# Reading a nanobody interface on FlgN

The nanobody studied here covers a mostly helical surface of FlgN, a flagellar protein from Lachnospiraceae, where leucine, valine and methionine side chains lie among charged and polar ones. All structures and outcomes come from a prediction model, not from measurement.

Target sequence: MNEELLLEILKQYRKQYNHVNEISRITRELETALQRNDTVSVQLLLGMRGEEMAEADGCRKNIRILSENVQEEDRERMERLLCAEPEVIRMEEGLTRQESSFLNQISDMHQKIKGILKAVVEVDKVLSKRLAGEKSYYVS

Starting nanobody: QLQLVESGGGLVQAGGSMRLSCAASGSVGSFYMGWHRQAPGKQRELVAAIFGLAINYDDSVKGRFTISRDNTKNTVYLQMNSLKVEDTAVYYCARGGVDGNIKLYWGQGTQVTVSS

Computed backbone of the complex, before any changes:
């Protein structure tokens, strides 16, 4: 397993985590702006969130590219260990201390990102229904 | 000025598949994008929507239809599988939240006809 590659992957997860936190913050502000019909803020927040979503998507694509940049003998091991639960990483034979440390930090970032995105999905489901309902729309 | 252009409609036999496309003149990634349909004599109804990270489907199409988005092309798709005669309708693309106005902007629609 290439330690330099694991570090580059971890850097991308840290960057993604920052963008995902911004998505969450902006989503809460968007919910509030919609409730008070603050259409100027709604437009700005949707644009700002779109930029953060594009940045997070870029991180996800970079992680995929990096994780595929392994020698054939390491491919199955990378697939098993990347974003694995801590107990799976702990049980893996032959990891260096540094490989284990990077894999555990990656797992931690991945779980935090998943948790935040799951919460954003639930808010967006509610907002989507509000925006889709013709009865609830103001017609200009 | 926002523009939405639907394409991909036509005639298909029951059980078949069809993919609709909606090309937007602006960003789709953070905004509401939806597919709605209107059958003869019925009101327009939601089929599928994507908003930020959420995807919603009408119960009648779950498991058969898939909405997706390509932000690099400002395009939203509706993949329709296992089509039924009941799916016959004009399908409209809709977009919300363009200028801070909480209303839907509509395309001109594309006819989907499912024959038995």
């Amino acid at each position: 397993m290439n330690e330099e590659l694991l570090l580059e992957i971890l850097k991308q997860y840290r960057k993604q985590y920052n963008h995902v936190n911004e998505i969450s913050r902006i989503t809460r502000e968007l919910e509030t702006a919609l409730q008070r019909n603050d259409t100027v803020s709604v437009q700005l927040l949707l644009g700002m969130r779109g930029e953060e979503m594009a940045e997070a998507d870029g991180c996800r694509k970079n992680i995929r590219i990096l994780s595929e940049n392994v020698q054939e003998e390491d491919r199955e091991r990378m697939e098993r260990l990347l974003c694995a639960e801590p107990e799976v990483i702990r049980m893996e034979e032959g990891l260096t201390r540094q490989e284990s440390s990077f894999l555990n930090q990656i797992s931690d970032m991945h779980q935090k990102i998943k948790g935040i995105l799951k919460a954003v999905v639930e808010v967006d489901k509610v907002l989507s229904k509000r925006l889709a309902g013709e009865k609830s729309y103001y017609v200009s | 000025q926002l523009q939405l252009v639907e394409s991909g409609g036509g005639l298909v036999q029951a059980g078949g598949s069809m993919r609709l496309s909606c090309a937007a003149s602006g960003s789709v990634g953070s905004f509401y994008m939806g597919w709605h349909r209107q059958a003869p004599g019925k009101q327009r109804e939601l089929v599928a929507a994507i908003f930020g990270l959420a995807i919603n489907y009408d119960d009648s199409v779950k498991g058969r239809f898939t909405i997706s988005r390509d932000n690099t092309k400002n395009t939203v798709y509706l993949q329709m599988n296992s089509l039924k005669v009941e799916d016959t309708a004009v399908y409209y693309c809709a977009r919300g939240g363009v200028d801070g106005n909480i209303k839907l902007y509509w395309g001109q629609g594309t006819q989907v006809t499912v024959s038995s």

Numbering is sequential along each chain, with no antibody scheme. Each variant is built on, and compared with, the parent sequence, meaning the best design so far.

## 1. L53R

Binder Leu53, in CDR2, rests against target Met53, Val120 and Val121, and its backbone hydrogen-bonds to Asp124. Is the L53R variant predicted to bind more tightly than the parent sequence?

Result: No; predicted binding is far weaker, and the parent stays. Arginine's contacts cannot be modelled reliably, but its charge probably suits this nonpolar patch poorly.

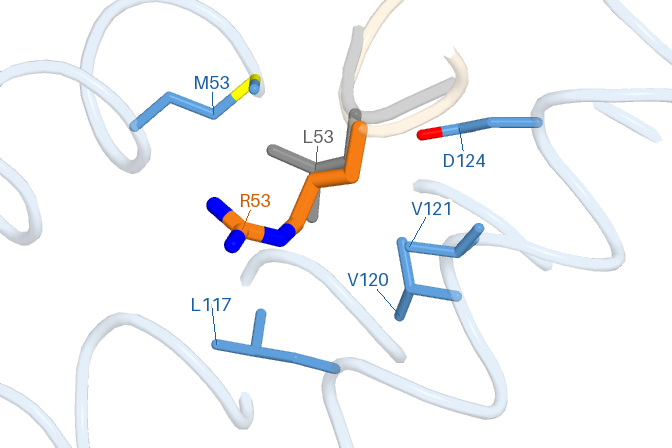
L53R is shown with the old side chain in gray, the new in orange, and target residues including Met53, Val120 and Val121 in blue. Here and below, any dashes link polar atoms that lie close in one sampled model; the text follows the consensus of the predictions, so the two can differ.

## 2. G52L and N101G

Binder Gly52, in CDR2, grazes target Arg49, Met53 and Asp124, while binder Asn101, in CDR3, has no consistent partner. How should the G52L, N101G variant rank against the parent sequence?

Result: Far below it in predicted binding, so neither substitution is kept. No dependable complex emerges, and this pair alone cannot show which is responsible.

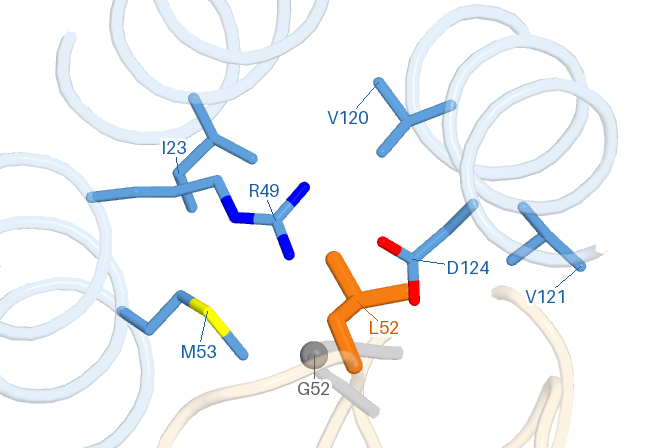
G52L is shown near target Arg49, Met53, Val120 and Asp124.

## 3. G52V

G52V puts a small, branched side chain where the binder's glycine skims target Arg49, Met53 and Asp124. Is predicted binding lower or higher afterward?

Result: Much lower, and glycine stays. The binder's placement becomes uncertain. There may be no room for valine, or the loop may need a backbone shape that glycine adopts most easily.

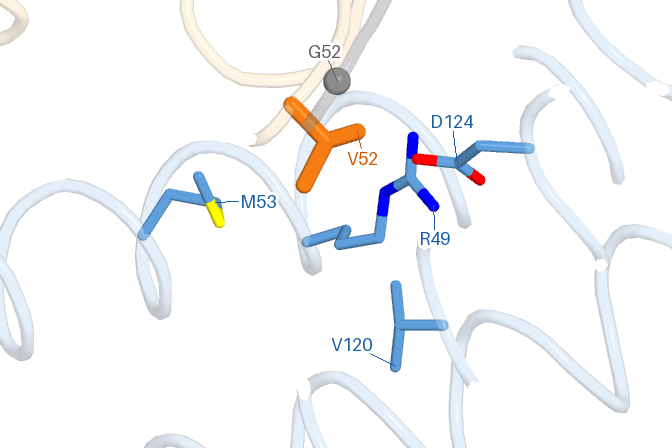
G52V is shown with target Arg49, Met53, Val120 and Asp124.

## 4. N101G

N101G alone removes a binder side chain that makes no lasting contact with FlgN. Is this variant expected to bind more tightly than the parent sequence?

Result: No, predicted binding is essentially unchanged, and the parent stays. Glycine finds no steady partner either. This points to G52L as the likely problem in variant 2.

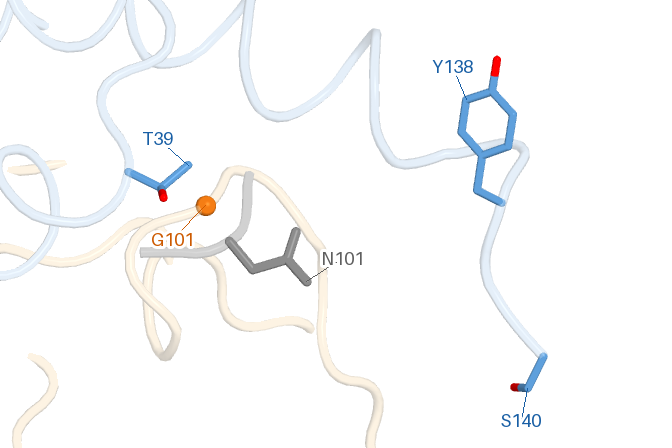
N101G is shown with target Thr39, Tyr138 and Ser140.

## 5. G52R

G52R introduces a long, positive side chain at binder Gly52, which lies lightly against target Arg49, Met53 and Asp124. Where should this variant rank relative to the parent sequence?

Result: Far below it in the prediction, so it is dropped. No trustworthy arrangement is found. Arginine could in principle pair with target Asp124, but crowding or loop strain probably outweighs that.

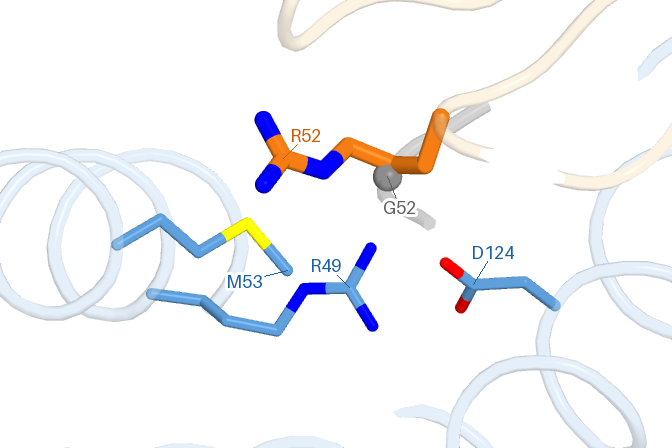
G52R is shown beside target Arg49, Met53 and Asp124.

## 6. K103T

Binder Lys103, in CDR3, lies against target Ser140. Does K103T, which makes the side chain shorter and neutral, lower or raise predicted binding?

Result: It lowers it, and lysine stays. Threonine's contacts are unresolved. Reach or positive charge may matter near the end of the target chain.

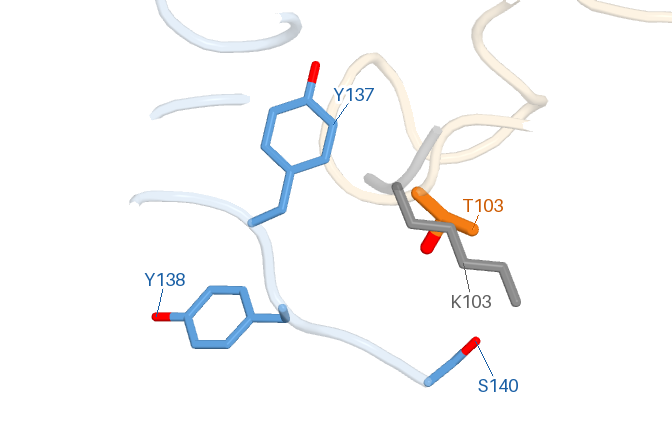
K103T is overlaid on the parent's pose near target Tyr137, Tyr138 and Ser140.

## 7. G52L

G52L now comes alone, at the binder glycine that brushes target Arg49, Met53 and Asp124. Is tighter binding predicted than for the parent sequence?

Result: No; modelled binding is far weaker, with no settled complex, and the parent stays. G52L is enough to explain variant 2. Valine, arginine and leucine all do badly, suggesting a need for glycine's size or flexibility.

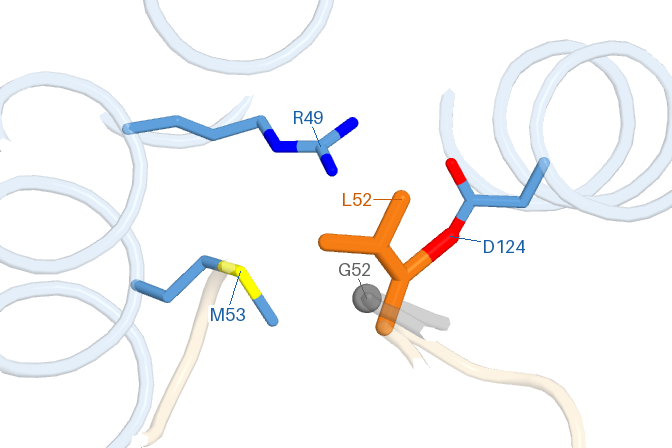
G52L is shown with target Arg49, Met53 and Asp124.

## 8. A54W and K103A

Binder Ala54, in CDR2, contacts target Asp124 and Lys125, and binder Lys103 meets target Ser140. How should the A54W, K103A variant rank against the parent sequence?

Result: Far below it in computed binding, and both are discarded. The bound geometry is unclear. Tryptophan may crowd the helix, and losing lysine may cost something, as in variant 6, but the effects cannot be separated.

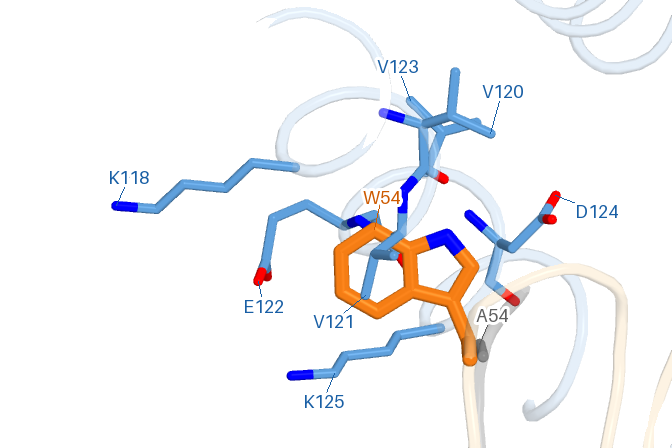
A54W is overlaid on the parent's pose near target Val121, Asp124 and Lys125.

## 9. S30I

Binder Ser30, in CDR1, sits against target Leu46 and Arg49, hydrogen-bonding to Arg49 and to the Leu46 backbone. Is predicted binding lower or higher after S30I?

Result: Lower, so serine stays. Isoleucine cannot be placed with confidence. Its branched, nonpolar side chain may fit poorly beside the charged target Arg49.

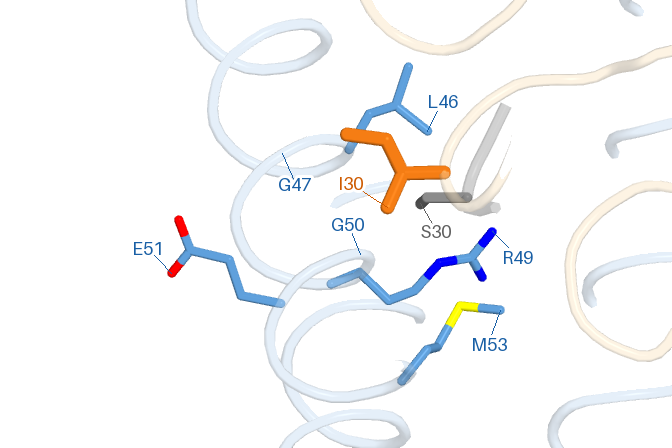
S30I is overlaid on the parent's pose near target Leu46, Arg49 and Gly50.

## 10. V98F

Binder Val98, in CDR3, makes only glancing contact with target Gln43. Is the V98F variant predicted to bind more tightly than the parent sequence?

Result: Yes, predicted binding is tighter, and V98F joins the parent sequence. Phe98 reaches target Thr39, Val42, Leu46 and Leu131, probably filling a largely nonpolar space that valine leaves open. Binder Tyr32 also gains contact with target Ser128, and binder Leu104 with target Leu131.

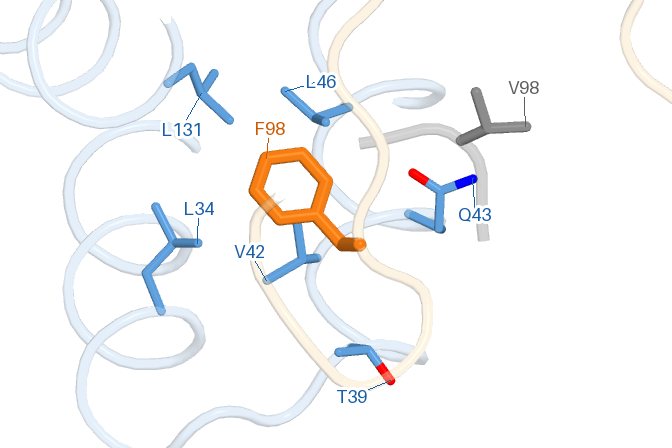
V98F is shown, with the old binder laid onto the new pose, among target Thr39, Val42, Leu46 and Leu131.

## 11. F31Y and G52L

Binder Phe31, in CDR1, leans on target Leu46, and binder Gly52 just reaches target Arg49, Met53 and Asp124. Where should the F31Y, G52L variant rank against the new parent sequence?

Result: Far below it in predicted binding, and the parent stays. The contacts are indeterminate. G52L could account for the whole loss, so little is learned about F31Y.

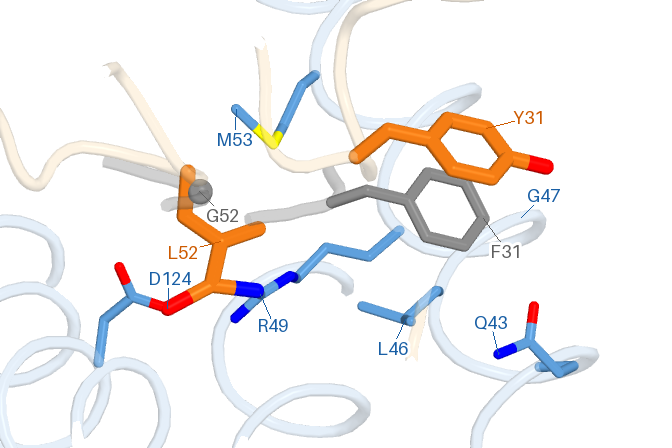
G52L and F31Y are shown with target Leu46, Arg49, Met53 and Asp124.

## 12. F51G and K103T

Binder Phe51, in CDR2, nestles among target Leu46, Asp124, Leu127, Ser128 and Leu131. Binder Lys103 now meets target Ser136 and Tyr138. Is modelled binding lower or higher after F51G with K103T?

Result: Much lower, and neither is retained. No reliable structure results. Removing the ring plausibly hollows out the centre of the interface, though K103T, already unfavorable alone, may contribute.

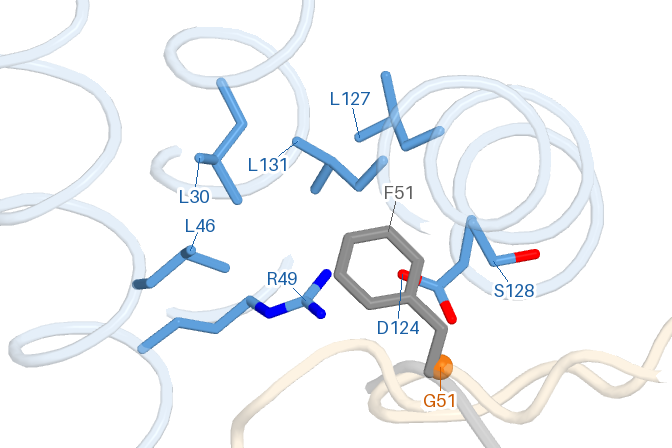
F51G is shown among target Leu46, Asp124, Leu127, Ser128 and Leu131.

## 13. G29S and G52L

Binder Gly29, in CDR1, grazes target Met53, while binder Gly52 skims target Arg49, Met53 and Asp124. Is the G29S, G52L variant expected to bind more tightly than the parent sequence?

Result: No; predicted binding is far weaker, and both glycines stay. As with the earlier G52L variants, the binder has no well-defined position. Any effect of G29S is hidden.

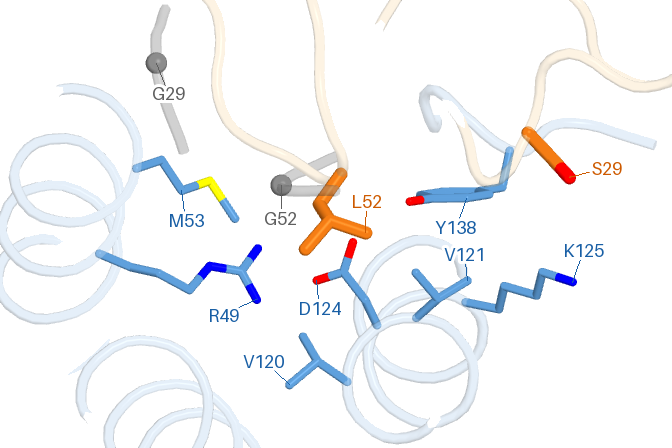
G52L and G29S are shown with target Arg49, Met53 and Asp124.

## 14. F31Y and F51Y

F31Y and F51Y each add a hydroxyl to a binder ring. Both phenylalanines touch target Leu46, and Phe51 also meets target Asp124, Leu127, Ser128 and Leu131. How should this variant rank against the parent sequence?

Result: Far below it in the prediction, so it is set aside. The new contacts are uncertain. Burying a hydroxyl at the enclosed position 51 is a plausible cause, but neither substitution is isolated.

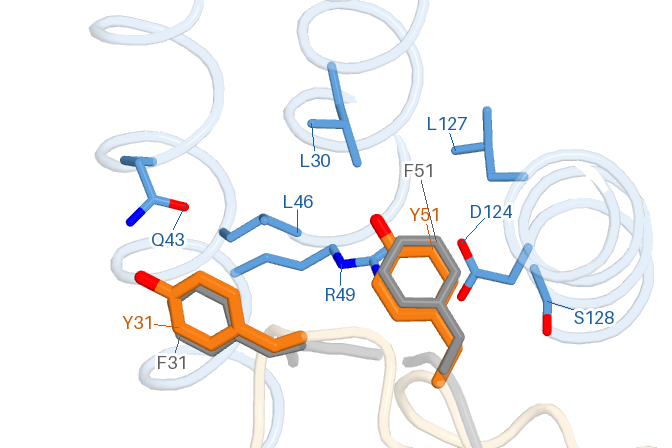
F51Y and F31Y are overlaid on the parent's pose near target Leu46, Asp124, Leu127 and Ser128.

## 15. S30E and K103R

Binder Ser30 hydrogen-bonds to target Arg49 and the Leu46 backbone, and binder Lys103 rests on target Ser136 and Tyr138. Is predicted binding lower or higher after S30E with K103R?

Result: Much higher, and both enter the parent sequence. Glu30 lies against target Leu46 without serine's hydrogen bonds, Arg103 only brushes target Glu134, and binder Leu53 regains contact with target Met53. These contacts do not readily explain so large a gain. Charge attraction to target Arg49 and Glu134 may help, but neither substitution can be credited alone.

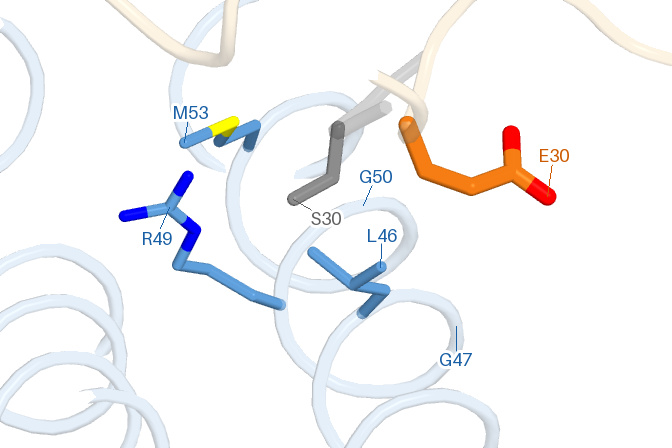
S30E is shown near target Leu46, Arg49 and Met53.

## 16. F31Y and N101S

Binder Phe31 contacts target Leu46, and binder Asn101 now lightly touches target Thr39. Is the F31Y, N101S variant predicted to bind more tightly than the parent sequence?

Result: Yes, predicted binding is tighter, and both are kept. Tyr31 and Ser101 have the same partners as before, leaving the gain unexplained and its source unassigned. Tyrosine is tolerated here, which suggests that the accompanying substitutions drive the losses in variants 11 and 14.

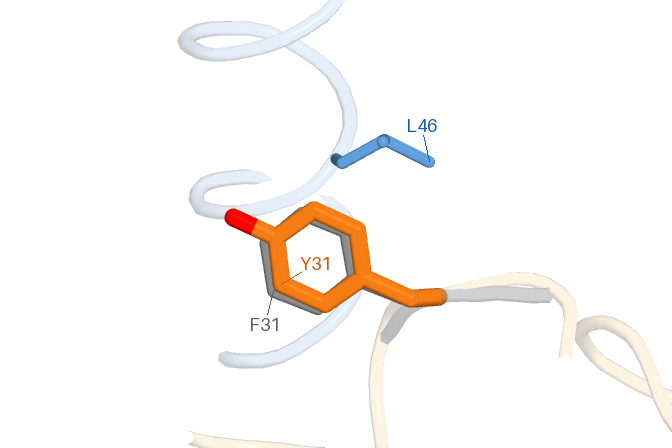
F31Y is shown beside target Leu46.

## The final design and what FlgN asks of a binder

Variant 16 is the best overall. It carries S30E, F31Y, V98F, N101S and K103R, and ranks far above the start in predicted binding, with a confidently modelled interface.

Final sequence: QLQLVESGGGLVQAGGSMRLSCAASGSVGEYYMGWHRQAPGKQRELVAAIFGLAINYDDSVKGRFTISRDNTKNTVYLQMNSLKVEDTAVYYCARGGFDGSIRLYWGQGTQVTVSS

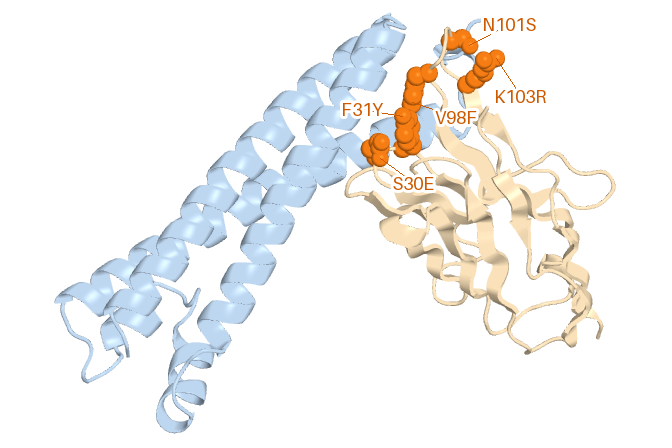
The final complex is shown with FlgN in pale blue, the nanobody in pale orange, and side chains that differ from the start as orange spheres.

The predictions favor a nonpolar core. Binder Phe51 and Phe98 both cover target Leu46 and Leu131, and V98F is the only gain traced to a single substitution. In CDR2 they favor glycine at 52, followed by a leucine that covers target Met53, Val120 and Val121 while its backbone bonds to Asp124. The small binder Ala54 lies against the same helix.

Around this core, binder Tyr31 meets target Leu46, and binder Tyr32 meets target Ser128, Leu131 and Ala132. Binder Glu30 and Arg103 are favored as a pair, with the arginine resting on target Tyr138 in the final model. Binder Tyr31 and Ser101 are likewise supported only together.

The predictions argue against enlarging binder position 52, and against arginine at 53, isoleucine at 30 or threonine at 103. Replacing Phe51 or putting tryptophan at 54 also looks unfavorable, although that evidence comes only from paired substitutions.